The target was a PsbP C-terminal domain-containing protein from Bacillota.

Target sequence: MKKSNMLIYLFLILALMSCQTEEYKSHRFNYNYYSEKHFFSFEYPERWEISEDDASQFDRFPEKSPDFGLEILMGNEEEIKNSISIFEGVSPNMYIQDENLSKDDFLVNGEKKGYIYSNQFLLEKDNRVSKIILYDTNDDNFAWRYVIISAEKKFYNKNKKKIEKVLNSIDF

Starting nanobody, numbered sequentially along the chain: EVQLVESGGGLVQAGGSLRLSCAASGSIFSEAIVGWYRQAPGKQRVVVASINSKGKTKYSNSVKGRFTISRDNAKNTVYLQMNSLKPEDTAVYYCWLASLFSPAYWGQGTQVTVSS

Backbone model:
């Protein structure tokens, strides 16, 4: 075997090992709902940031019954925001019957957890990925559980596996 | 586009009873989560009771066993039966309605005053 071929294989192995060294953190968000303790948890890349204070500044919801949640900031530049928001509440105001939304099953390890809606208008007009995950409810539903993904198209495509890993790790 | 009209508030002696009603306009009532919040003077608004689209109920600990929430989907109406009233139940009671398809809605509130 030529020495140059051995160096190529060693370089490929080191490259593969580098791709496998992603560091993830676990986060647990605790809150009180109906005077009961609630939580959700997830895993996220160590370099991304958690913002719980921005949940109180979430202008989508009326002040009367604010939803509980947080944002995962996936690398904010001044003019470009890329985030995953995780919420539980009573006022999602999603307009999920909008004709610009495509609807698919949201699956985690092959198990349906709800629906994922994708905004085709924003993708085509603004090069922005905008997706809403709405978790399935049961007979004890007193709130909706939902996730909002908002990112620049190029950022989303480059980070799709990381985003999917975060989404698959969400435990309500 | 949804309007909530509350009724049944008033002045009552401790140990007495009141029944609040809230009628909703529009077609989304049967799929909604509906309920009651209350706000005492100088305090934050707190959940009292709610009833989901499947008829399941949830109560705050301060009212369990004394209050009963119910709904009539044919009349688009939610009720709060309040028994064994206490002075600490004195508040403005707000009807609310939550749906996936619209913002949450709130009534203007009805005053409940419980005298000792």
């Amino acid at each position: 075997m030529k020495k140059s071929n051995m160096l190529i294989y060693l370089f490929l192995i080191l490259a593969l090992m580098s791709c496998q060294t992603e560091e993830y953190k676990s986060h647990r968000f605790n809150y009180n709902y109906y005077s009961e303790k609630h939580f959700f948890s997830f895993e996220y890349p160590e370099r991304w940031e958690i913002s719980e204070d921005d949940a109180s500044q979430f202008d989508r919801f009326p002040e009367k019954s604010p939803d509980f949640g947080l944002e995962i900031l996936m690398g904010n530049e001044e003019e470009i925001k890329n985030s995953i928001s995780i919420f539980e509440g009573v006022s999602p105001n999603m307009y999920i019957q909008d004709e610009n939304l495509s609807k698919d099953d949201f699956l985690v390890n092959g198990e349906k957890k709800g629906y994922i809606y994708s905004n085709q208008f924003l993708l085509e007009k603004d090069n922005r990925v905008s997706k809403i995950i709405l978790y399935d409810t049961n007979d004890d539903n007193f709130a909706w559980r939902y996730v909002i993904i908002s990112a620049e198209k190029k950022f989303y495509n480059k980070n799709k596996k990381k985003i999917e890993k975060v989404l698959n790790s969400i435990d309500f | 586009e949804v309007q909530l009209v509350e009724s049944g508030g008033g002045l009552v002696q401790a140990g007495g009873s009141l029944r609040l009603s809230c009628a909703a306009s529009g077609s989304i009532f049967s799929e909604a989560i509906v309920g009651w919040y209350r706000q005492a003077p100088g305090k934050q608004r707190v959940v009292v009771a709610s009833i989901n689209s499947k008829g399941k109920t949830k109560y705050s600990n301060s009212v369990k066993g004394r209050f009963t929430i119910s709904r009539d989907n044919a009349k688009n109406t939610v009720y709060l039966q309040m028994n064994s009233l206490k002075p600490e139940d004195t508040a403005v009671y707000y009807c609310w309605l939550a749906s996936l398809f619209s913002p949450a809605y709130w009534g203007q509130g009805t005053q409940v005053t419980v005298s000792s």

All structures and binding outcomes reported here were computed rather than measured.

The first candidate changed F to W at position 101, in the binder's CDR3, where the phenylalanine rested against target residues I96 and Q97. The calculation ranked it about level with the starting design, which remained the incumbent. The tryptophan lay against the target's M94 instead, and binder L100 also gained contact there, while binder N52 and A98 lost contacts. These gains and losses may have cancelled.

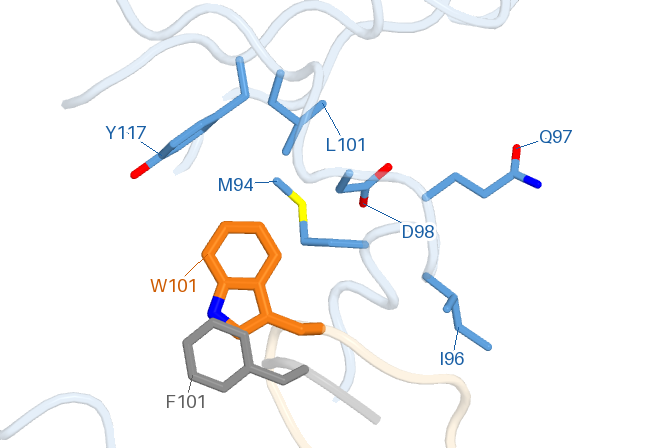
F to W at position 101 near target M94, I96 and Q97, with the old side chain gray, the new one orange and target residues blue. These views use one predicted model apiece and draw its polar contacts as dashes; a bond that most other predictions lack is treated as absent in the text.

Further along CDR3, A was changed to N at position 104. The alanine packed against target S91 and hydrogen-bonded to it through its own backbone. This candidate was favored by the calculation and became the incumbent. The asparagine formed hydrogen bonds with the target's S91, N93 and V90 backbone, and binder S102 gained a backbone bond to N93, although binder F101 loosened its contacts. An amide can both donate and accept hydrogen bonds, which probably suited this polar patch better than a methyl group.

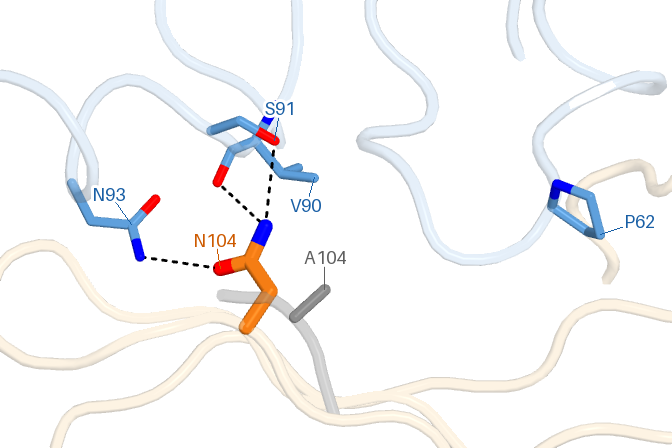
A to N at position 104, beside target V90, S91 and N93.

Two mutations were then combined: I to V at position 33 in CDR1 and K to N at position 54 in CDR2. The isoleucine packed against target F142 and W144, whereas the lysine only grazed target D139. The calculation strongly disfavored the pair, and no reliable binding geometry emerged. Shortening the isoleucine may have weakened packing against the aromatic rings, but removing a positive charge near an acidic loop could also have mattered.

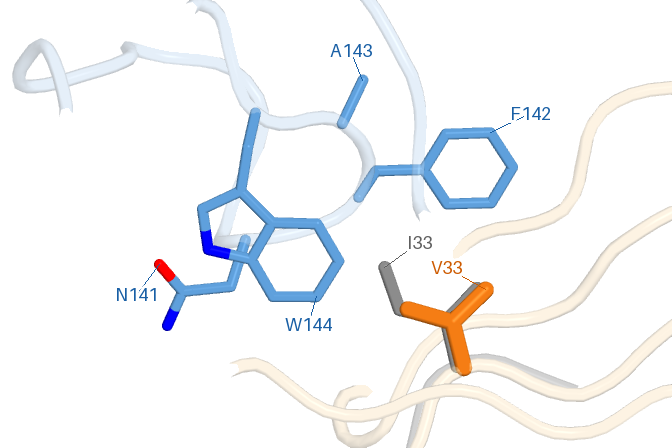
I to V at position 33, with target N141, F142, A143 and W144.

Another candidate carried F to Y at position 101, where the incumbent's phenylalanine now only brushed target Q97. The calculation was essentially indifferent, so the mutation was not kept. The tyrosine made the same marginal contact, and its added hydroxyl apparently found little to do.

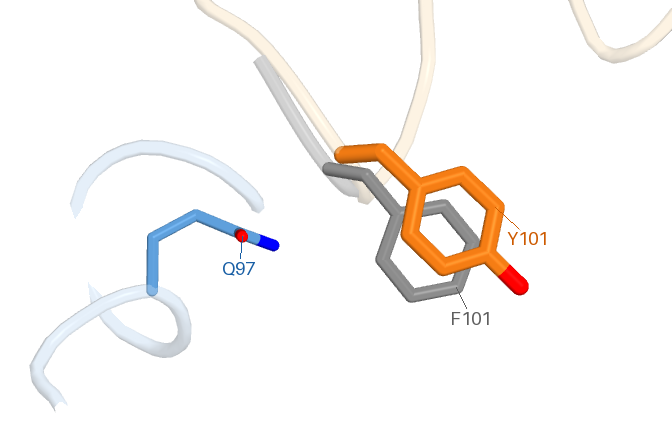
F to Y at position 101, near target Q97.

S to N at position 50 was paired with P to V at position 103. The CDR2 serine hydrogen-bonded to and packed against target Y34, while the CDR3 proline lay just within reach of target N93. Together they were disfavored by the calculation. The asparagine kept the interactions with Y34 and reached target F142, and the valine remained peripheral, so the contacts offered no clear explanation.

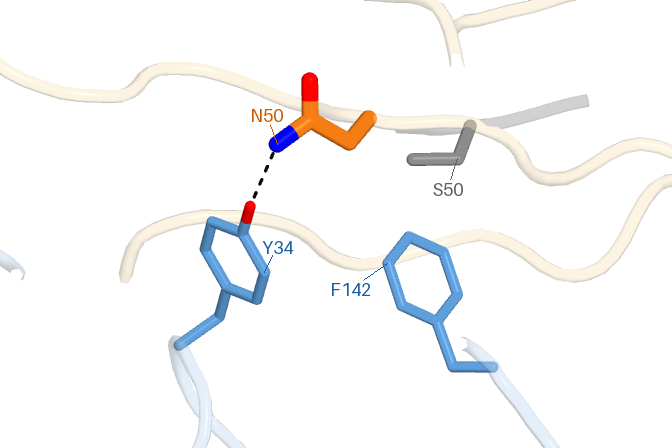
S to N at position 50, with target Y34 and F142.

Tested alone, P to V at position 103 replaced the proline that skirted target N93. The calculation disfavored it. The valine hardly touched N93 either, and the only gain was packing between binder K54 and target D139. Since proline restricts backbone rotation, its value may have lain in holding the shape of CDR3.

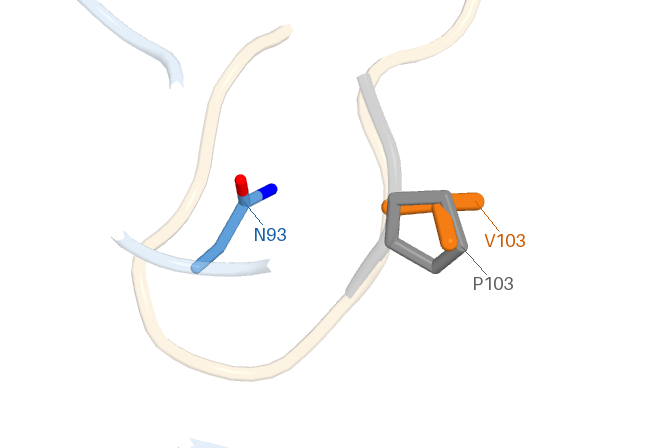
P to V at position 103, near target N93.

S to N at position 50 was also tested alone, replacing the serine bonded to target Y34. This candidate was disfavored, showing that each half of the earlier pair carried a cost. The asparagine preserved both the hydrogen bond and the packing. The contacts therefore did not explain the result, though a larger side chain may have fitted less comfortably against the tyrosine.

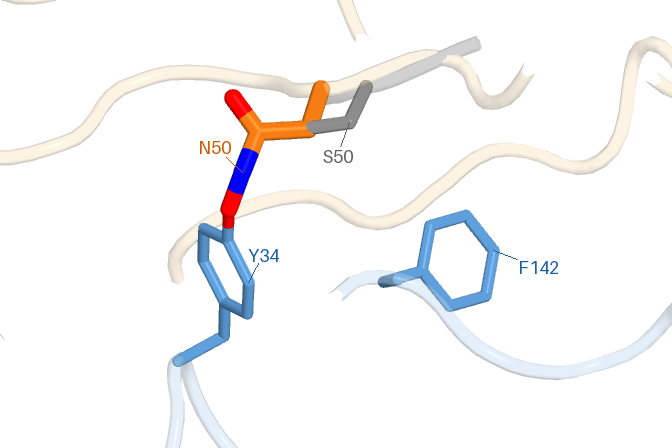
S to N at position 50, beside target Y34 and F142.

Elsewhere in CDR2, N was changed to G at position 52. The asparagine hydrogen-bonded to the backbone of target D139 and N141 and rested on F142. The calculation strongly disfavored this candidate and could not place it on the target with confidence. Glycine has no side chain to make those bonds and also loosens the backbone, so the mutation probably removed an anchor on this target loop.

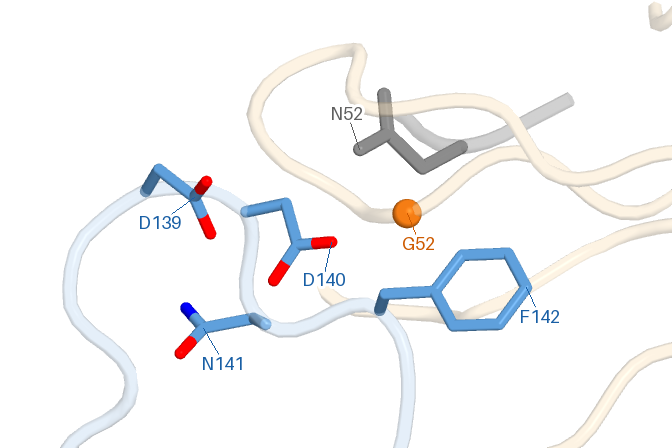
N to G at position 52, with the target loop from D139 to F142.

The next candidate combined K to R at position 56 with L to W at position 100. The CDR2 lysine packed against target D139 and formed a salt bridge with D140. The CDR3 leucine sat among target P92, I96, L134 and W144, its backbone bonded to Q97. The combination was heavily disfavored and gave no dependable model of the complex. Arginine retained the positive charge, making crowding by the tryptophan a plausible cause, but neither mutation was isolated.

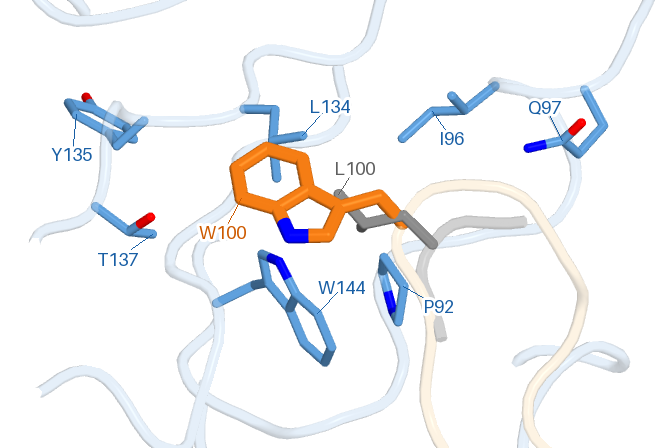
L to W at position 100, among target P92, I96, Q97, L134 and W144.

S to D at position 50 was tried together with N to Y at position 104. The serine was bonded to target Y34, and the asparagine to target S91, N93 and the V90 backbone. The calculation favored the incumbent over this candidate. The aspartate hydrogen-bonded to target Y33 and Y34, while the tyrosine traded the asparagine's bonds for packing on target F61 and V90. Either that trade or a new negative charge facing an acidic target could have been responsible.

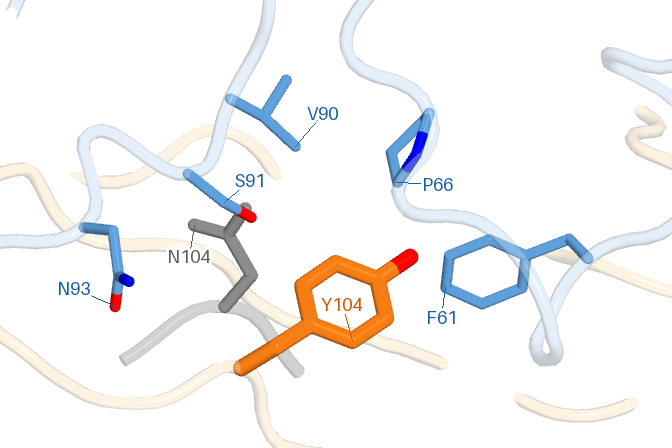
N to Y at position 104, with target F61, V90, S91 and N93.

Neighboring CDR2 residues were then mutated, K to G at position 56 and T to S at position 57. The lysine contacted target D139 and paired with D140, whereas the threonine only grazed target F142. This candidate was disfavored by the calculation. Both replacements made only faint contact with F142. Loss of the salt bridge was the likeliest cause, although the serine's contribution could not be separated.

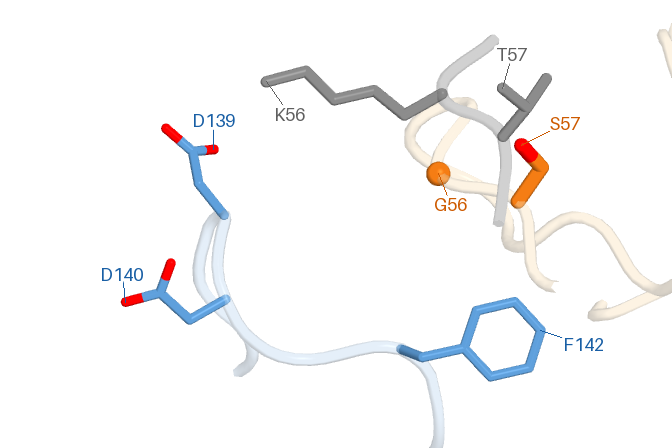
K to G at position 56 and T to S at position 57, near target D139, D140 and F142.

Within CDR3, A to G at position 98 was combined with F to Y at position 101. The alanine packed against target V90 and W144, and the phenylalanine brushed target Q97. The calculation strongly favored this candidate, and it became the incumbent, with N104 carried forward.

Neither new residue made much contact: G98 grazed target W144, and Y101 grazed target N93. Elsewhere, binder I33 reached target N141, and the framework residues S60 and N61 hydrogen-bonded to target S35 and Y34, respectively. Some interactions disappeared, including the salt bridge from binder K58 to target E36. The tyrosine alone had been neutral, so the glycine, by itself or together with the tyrosine, may have let CDR3 relax and the binder settle differently.

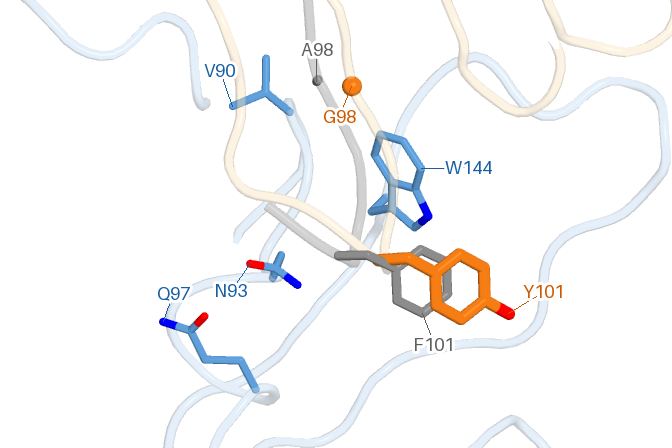
A to G at position 98 and F to Y at position 101, with target V90, N93, Q97 and W144.

Y to W at position 59 was next paired with S to A at position 102. The CDR2 tyrosine made slight contact with target Y34, as did the CDR3 serine with target S91 and N93. The pair was neither favored nor disfavored to any real degree, and the incumbent stayed. Both replacements remained just as marginal, consistent with tolerant positions at the edge of the interface.

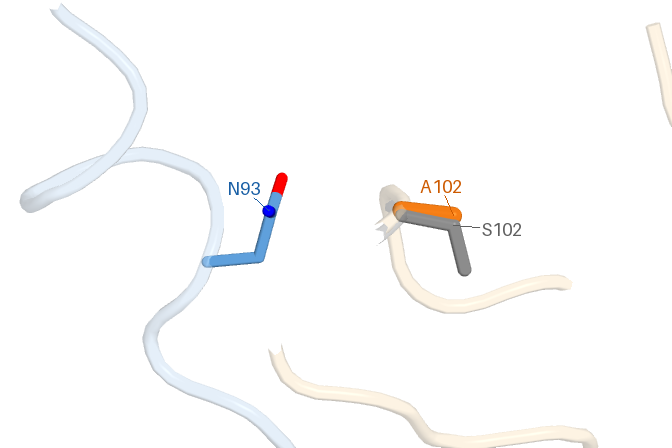
S to A at position 102, near target N93.

On its own, S to A at position 102 removed the hydroxyl from the residue bordering target S91 and N93. The calculation showed no real preference, and the serine was retained. The alanine kept the same light contacts, suggesting that the hydroxyl contributed little to predicted binding.

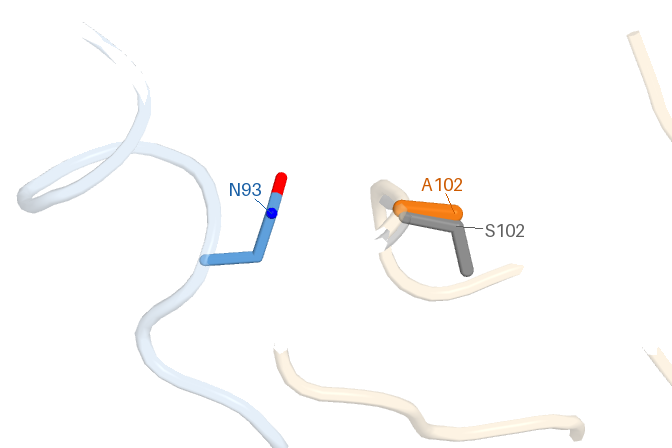
The single mutation S to A at position 102, beside target N93.

L was then changed to F at position 100. In the incumbent, the leucine packed against target P92, L134 and W144, and its backbone bonded to target N93. This mutation was strongly disfavored by the calculation. The phenylalanine kept L134 and W144 and reached I96, but lost P92 and the backbone bond. Binder N52, N61 and W96 also lost contacts, despite some new packing on target F142. A rigid ring probably fitted this hollow poorly and displaced the binder, in keeping with the earlier candidate containing W100.

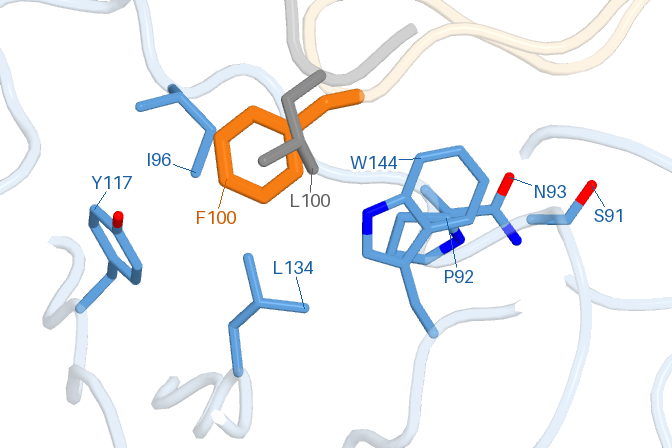
L to F at position 100, among target P92, N93, I96, L134 and W144.

In CDR1, I to Y at position 33 replaced the side chain lying against target N141, F142 and W144. The calculation disfavored it. The tyrosine still packed on both aromatic residues and added a hydrogen bond to the N141 backbone. The contacts did not account for the decline, though isoleucine may simply have matched the available space better.

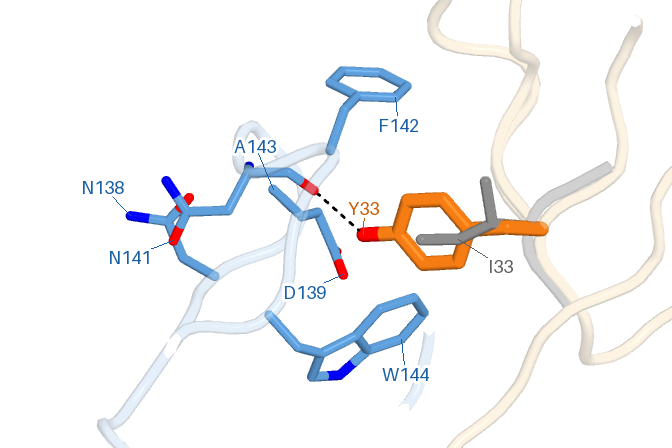
I to Y at position 33, with target N141, F142 and W144.

Y to E at position 101 altered a CDR3 residue that only skimmed target N93. The candidate was strongly disfavored. The glutamate made no persistent target contact, binder S99 and L100 lost their backbone bonds to the target, and L100 left target P92, although binder S102 and N104 gained hydrogen bonds. Since exchanges among aromatic residues had been tolerated here, a ring may have supported the loop's shape, or the acidic target may have repelled the new charge.

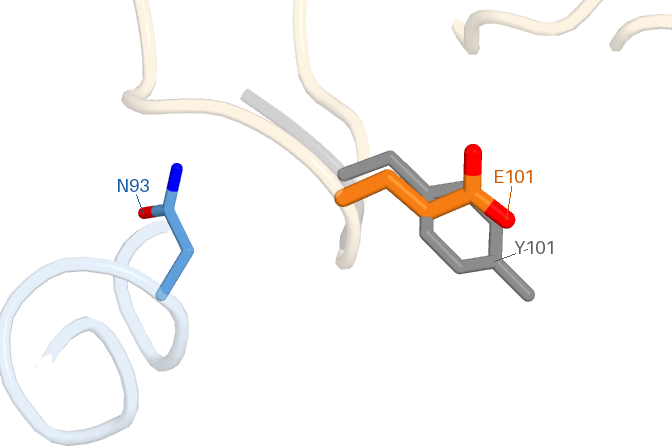
Y to E at position 101, near target N93.

The best design overall therefore carried A to G at position 98, F to Y at position 101 and A to N at position 104. The calculation strongly favored it over the starting nanobody and modelled its interface with confidence.

Final sequence: EVQLVESGGGLVQAGGSLRLSCAASGSIFSEAIVGWYRQAPGKQRVVVASINSKGKTKYSNSVKGRFTISRDNAKNTVYLQMNSLKPEDTAVYYCWLGSLYSPNYWGQGTQVTVSS

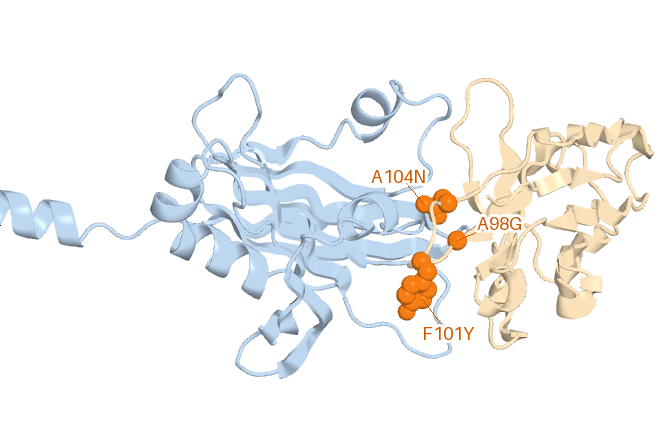
The whole final complex, with the target pale blue, the binder pale orange and the side chains that differ from the start as orange spheres.

Against this target, the predictions favored closely fitting aliphatic side chains on the hydrophobic surface around W144: binder L100 against target P92, L134 and W144, and binder I33 against F142 and W144. On the polar surfaces they favored a small S50 bonded to target Y34, the amide of N52 on the D139 backbone, a positive K56 beside D140, and the amide of N104 at V90 and S91. Binder W96 and W106 added packing on target V90, while the framework engaged target Y34, S35 and E63 through S60, N61 and R45, although none of these positions was varied.

Within CDR3, the preferred combination was G98 with an aromatic residue at position 101 and proline at 103, whereas positions 59 and 102 tolerated the substitutions tried. The predictions argued against aromatic bulk at 33 or 100, enlarging 50, removing the side chain at 52 or, less certainly, 56, and placing an acid at 101. Extra contacts alone did not reliably improve predicted binding.